Researcher: The target is the bacterial [ribosomal protein bS18]-alanine N-acetyltransferase: MEAGDIDEVLEIERESFPKPWTRPMFEGELKNPVAFSYTLTLRPREGVVEIGGYCVLWVVHGEGHILNIAVNPKYRGKGVATRLLSLMLALMKRNMVYEVFLEVRVSNEVARGLYRKFGFRESFVRKNYYGDEDAIVMVLDL

The starting nanobody, numbered sequentially along its chain, is: DVQLQESGGGLVQAGGSLRLSCAASGSVTFDYNTGWWRQAPGKEREFVARILTEEDTKLADSVKGRFTISIDSAENTLALQMNRLKPEDTAVYYCFALHRRGYWGQGTQVTVSS

This is the structural model for those sequences.
């Protein structure tokens, strides 16, 4: 992810989450030495390049943290989330990560189901994490 | 917006102690996945210590037994107690917190003289 991607990322972000990340949040992670921010770009036709999805993750002393992952609404139902998650986990393995953490809204059954298919287990609840909802912390051992 | 601010750095002789503190402005509470990294001149930033939950803490091998990480709930601060300091501990120390996104402090200099 480059600074020039953020306008398109913010459009996807605002359509994807009830409380979207802001521009300063994305810009902050681009400067963060432990953060990896990626876009998955797609070519639906010749000469057209679009962001299909994006992610932000931290690698901290053998622990990986998925902070944000989103799919462009135009490309939902086409395996983009699965591709992004597979790429993130491969990156984390190359960086000697042995345990991966994420937070997800309790109500987000689709994302929770996807994470379980990858082997994430539900660990504990972080109360009022989103301000309007609890988070489930999910963990994957690599 | 949230800002993290470190304090307690300075110059200390080898074998001495320092206590670093990190305070947060805004809505961040130090309760989950928070900790300390450091960066020595000409080196990459390296892990020092973190608290995942109050019962799950981790320290780098190089500081284990010498450093203690804690949360002061009354003050909403993260602390790093550094004992038996060595010249190798000389670095800028950064606090971090994970709360929907990652936050880093500005850093505080620790210099350990022989």

Modeller: All structures and binding outcomes here are computed predictions, and none has been measured.

Researcher: What does D31→F + G102→R do to the binder?

Modeller: It is predicted to bind far worse, so the start remains the incumbent. In CDR1, D31 forms a salt bridge with target R126; in CDR3, G102's backbone hydrogen-bonds to target E29. The variant cannot be placed reliably, and either lost charge or added bulk could be responsible.

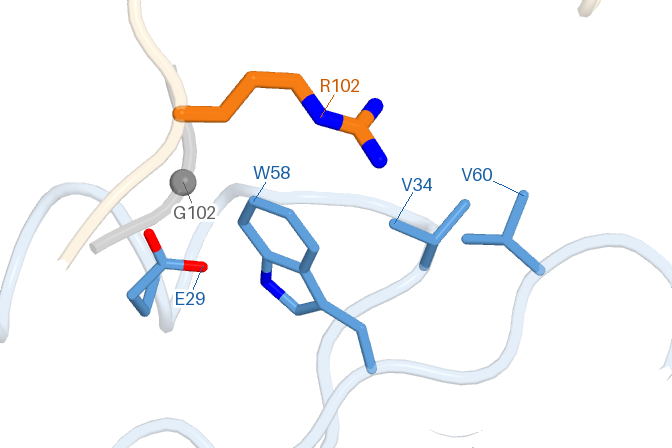
G102→R near target E29, V34, W58 and V60, with the old side chain gray, the new one orange and target residues blue. Throughout, dashed lines are the polar contacts of just the one model drawn; the text follows the consensus of the predictions, so the two can differ.

Researcher: What about Y32→Q in CDR1?

Modeller: Predicted binding is about the same, and Y32 stays. Tyrosine hydrogen-bonds to target E103 and lies against F124, R126 and V137. Glutamine contacts only R126, but binder N33 takes over the bond to E103, which may help compensate.

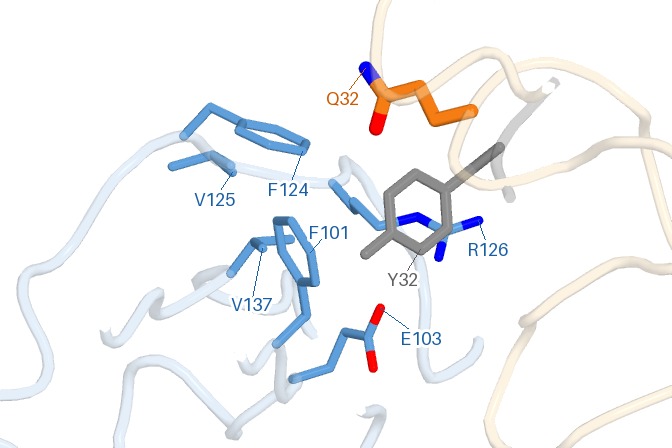
Y32→Q among target F101, E103, F124, R126 and V137.

Researcher: And R100→D in CDR3?

Modeller: That is predicted to bind worse and is dropped. R100 hydrogen-bonds to the backbone of target K19, while its own backbone bonds to target W21 and Y129. Aspartate yields no dependable pose; perhaps this loop dislikes a negative charge.

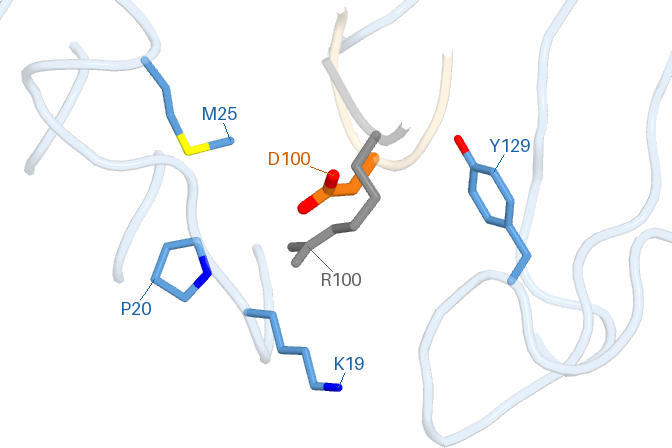
R100→D beside target K19, P20, M25 and Y129.

Researcher: How does Y103→K fare in CDR3?

Modeller: Far worse binding is predicted, so tyrosine stays. It only grazes target W58, and the lysine variant has no trustworthy pose. The contacts don't explain so large an effect.

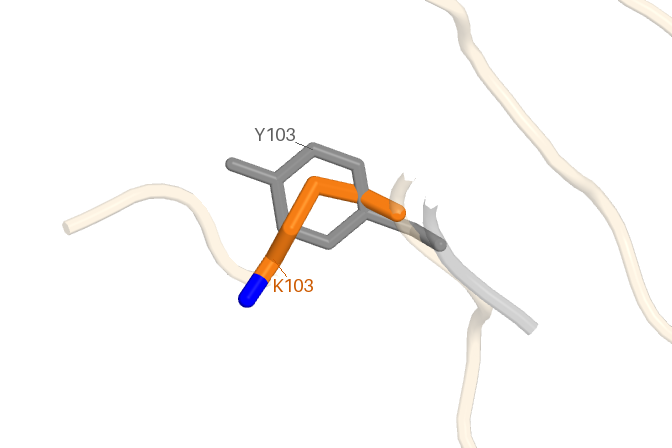
Y103→K, with no target residue close enough to draw.

Researcher: Back in CDR1, Y32→T?

Modeller: Predicted binding hardly changes, and the incumbent stands. Threonine touches only target R126, again suggesting that tyrosine's ring and hydrogen bond together bring little net benefit.

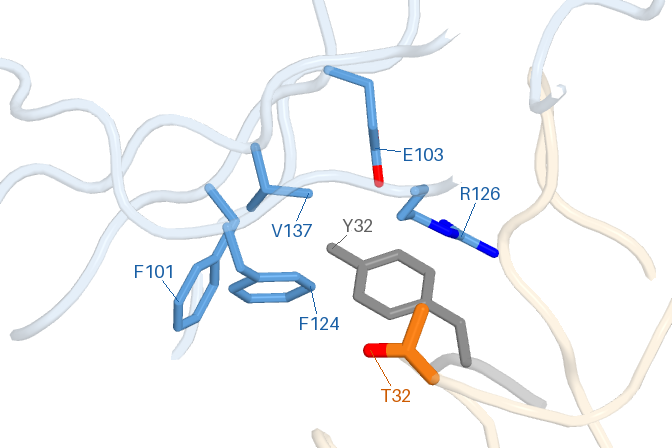
Y32→T near target F101, E103, F124, R126 and V137.

Researcher: What comes of A97→R + L98→F in CDR3?

Modeller: The pair is predicted to bind worse and is discarded. A97 brushes target W58, and L98 rests on target H65 and L67. Two larger side chains may crowd these strands, but without a reliable pose that is a guess.

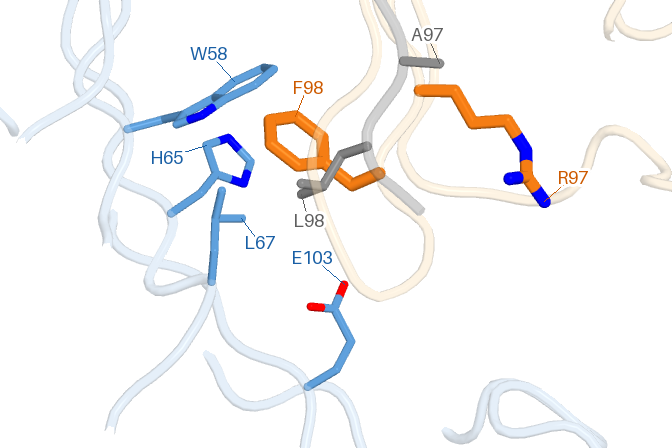
A97→R + L98→F near target W58, H65, L67 and E103.

Researcher: And Y32→F?

Modeller: This variant is predicted to bind better and becomes the incumbent. Phenylalanine gives up the bond to target E103, keeps F124, R126 and V137, and adds F101. The largely nonpolar patch seems to prefer a ring without a hydroxyl. Binder H99 also gains a hydrogen bond to the backbone of target Y129.

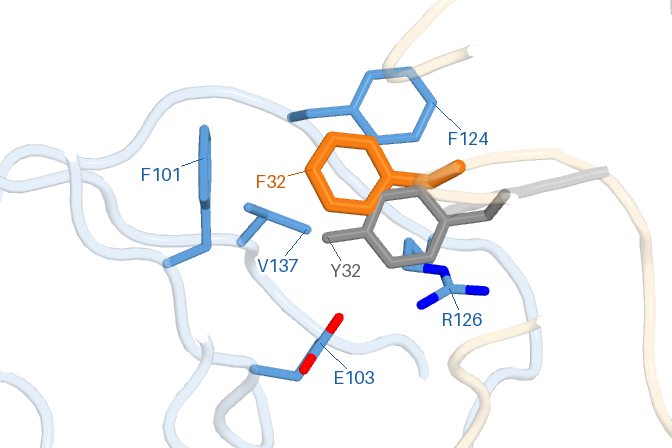
Y32→F among target F101, E103, F124, R126 and V137.

Researcher: With F32 in place, what does D31→M do?

Modeller: It is predicted to bind worse, so D31 remains. The salt bridge to target R126 disappears, and methionine finds no lasting partner. Binder F32 loses target F101 and V137, and binder N33 loses its bond to target H65, so the bridge may steady CDR1.

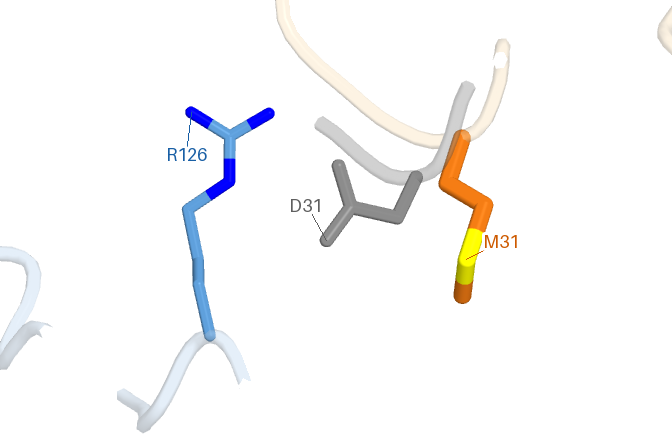
D31→M beside target R126.

Researcher: How about L98→I + Y103→W?

Modeller: Together they are predicted to bind better, and both carry forward. In the incumbent, L98 touches target W58 and H65, with a backbone bond to R126. Isoleucine keeps those and reaches L67, perhaps because its branching fits better. Tryptophan, like tyrosine, only skims target W58. Neither mutation can be credited separately.

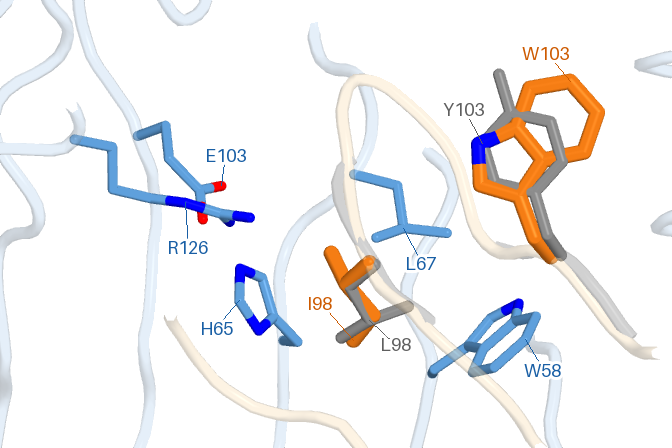
L98→I + Y103→W near target W58, H65, L67, E103 and R126.

Researcher: Then W103→M?

Modeller: Predicted binding is essentially level, and W103 is kept. Both side chains make only glancing contact with target W58, so a ring seems unnecessary here. Given the lysine result, nonpolar character may matter more.

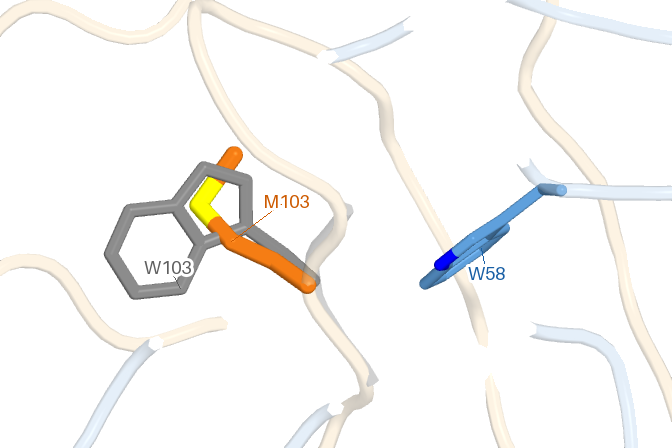
W103→M beside target W58.

Researcher: What happens with H99→S + G102→W in CDR3?

Modeller: The prediction is far worse binding, and neither is kept. Serine loses histidine's hydrogen bond and packing with target Y129. Tryptophan presses on target W58 and V60 where glycine made little contact, while binder W37 loses target V34. Bulk may displace the loop, though the serine could equally be the cause.

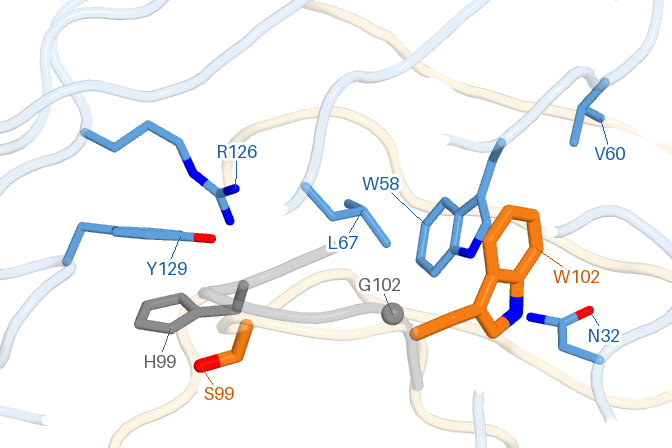
H99→S + G102→W near target W58, V60, L67 and Y129.

Researcher: And F32→Y + R101→P?

Modeller: This is predicted to bind far worse, leaving the incumbent unchanged. Tyrosine loses target H65, F101 and V137. In CDR3, proline retains arginine's contacts with target W21 and M25, but binder H99 and R100 lose bonds to target Y129 and W21, respectively. Proline may distort the loop, adding to the cost of restoring the hydroxyl.

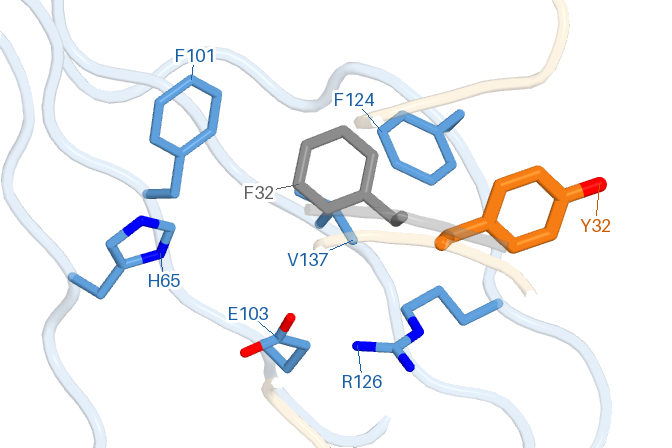
F32→Y among target H65, F101, E103, F124, R126 and V137.

Researcher: What does R101→Y give?

Modeller: Better binding is predicted, making this the incumbent. Tyrosine keeps target W21 and M25, adds packing against E29, and hydrogen-bonds to E29 and the backbone of M25. Binder W103 now reaches M25 too. A ring with a polar tip seems to suit this helix, which offers both nonpolar surface and hydrogen-bond acceptors.

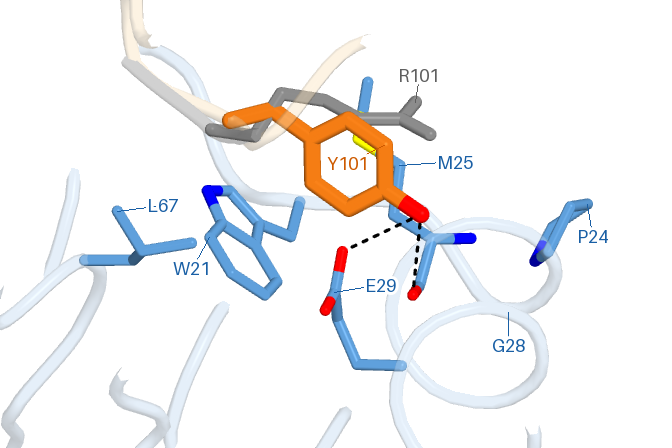
R101→Y near target W21, P24, M25, G28 and E29.

Researcher: How do F32→D + L52→I behave?

Modeller: They are predicted to bind far worse and are set aside. Aspartate trades the ring's broad packing for a salt bridge with target R126, while binder D31 loses its own and the pose shifts. In CDR2, isoleucine keeps target F101 and adds F124. Since neutral polar residues are tolerated at binder position 32, charge is a plausible cause, but it isn't isolated.

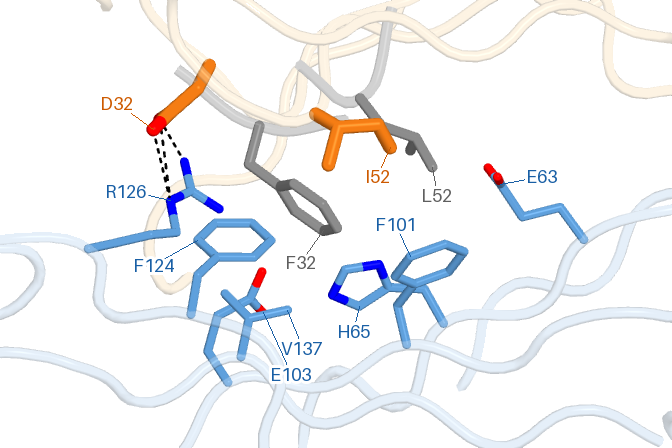
F32→D + L52→I near target E63, H65, F101, F124 and R126.

Researcher: What about R100→G?

Modeller: Predicted binding stays about the same, and R100 is retained. Glycine loses the side-chain contacts with target K19, Y129 and Y130 but preserves the backbone bonds to W21 and Y129. The backbone probably does the work, so aspartate's penalty likely comes from something it introduces.

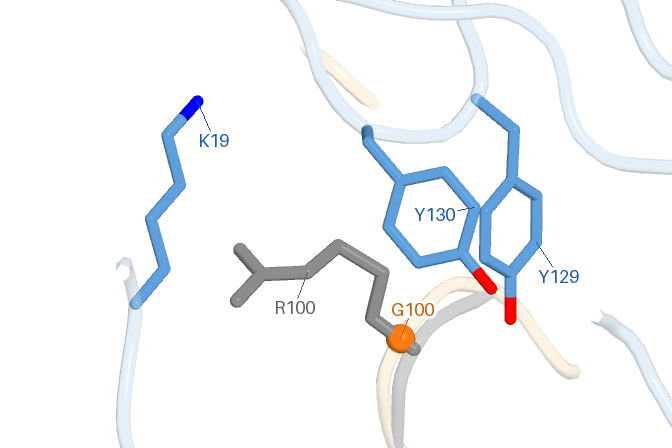
R100→G beside target K19, Y129 and Y130.

Researcher: In CDR2, R50→N?

Modeller: The variant is predicted to bind worse, so arginine stays. Its salt bridge with target E63 becomes a hydrogen bond from neutral asparagine, suggesting that the charge matters.

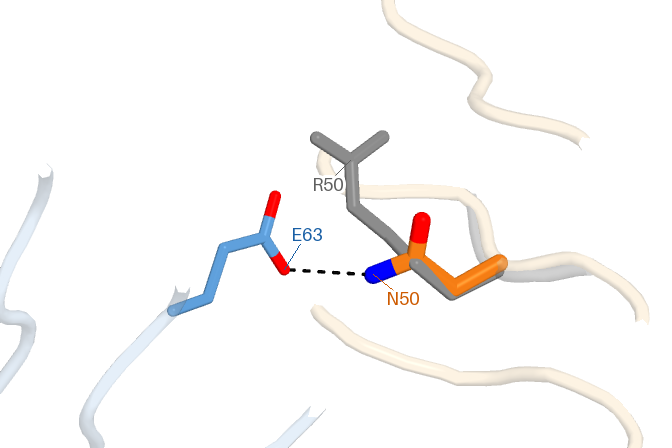
R50→N beside target E63.

Researcher: And K58→Y, also in CDR2?

Modeller: Predicted binding is far worse, and lysine remains. It forms a salt bridge with target E63, lies against H61, and hydrogen-bonds to Y98 and the backbone of H61. Tyrosine merely brushes H61, apparently unable to replace that network.

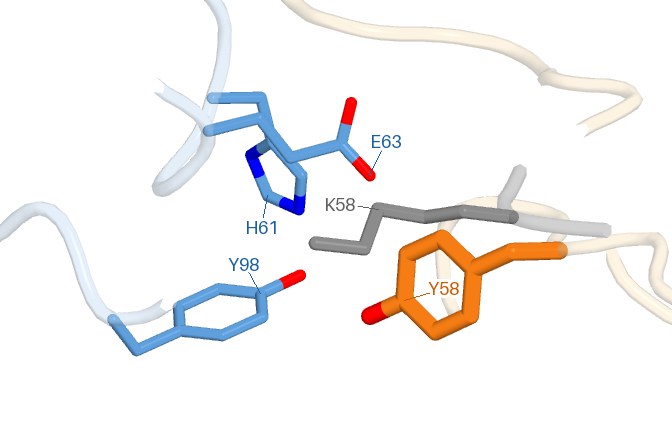
K58→Y near target H61, E63 and Y98.

Researcher: Which design is best overall?

Modeller: The one carrying Y32→F + L98→I + R101→Y + Y103→W, predicted to bind far better than the start, with a confidently modelled interface: DVQLQESGGGLVQAGGSLRLSCAASGSVTFDFNTGWWRQAPGKEREFVARILTEEDTKLADSVKGRFTISIDSAENTLALQMNRLKPEDTAVYYCFAIHRYGWWGQGTQVTVSS

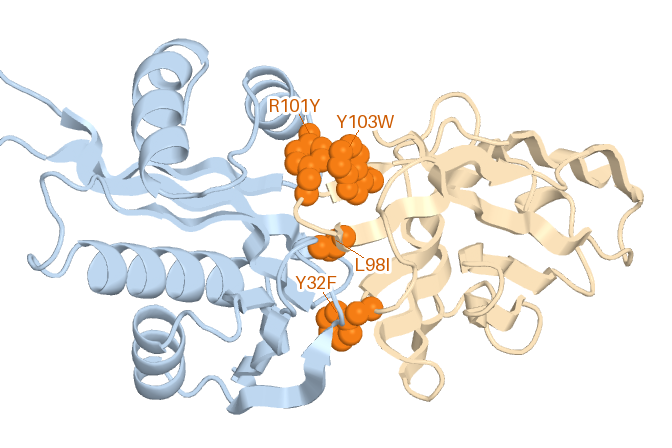
The final complex, target pale blue and binder pale orange, with side chains that differ from the start as orange spheres.

Researcher: What does this target want from a binder?

Modeller: The predictions favor charged partners in specific places: binder D31 for target R126, and binder R50 and K58 for target E63. They favor phenylalanine at binder position 32 against target F101, F124 and V137, and tyrosine at 101 against target W21, M25 and E29. Binder I98 and a large nonpolar residue at 103 do well together, and position 100 seems to contribute mainly through its backbone. Binder W37, F47 and F96 cover target V34, V60 and W58, though no variant probes them.

The predictions argue against removing those salt bridges, or putting aspartate at binder position 100 or lysine at 103. Bulk at 97, 98 or 102, serine at 99, proline at 101 and aspartate at 32 also look unfavorable, but that evidence comes only from paired mutations.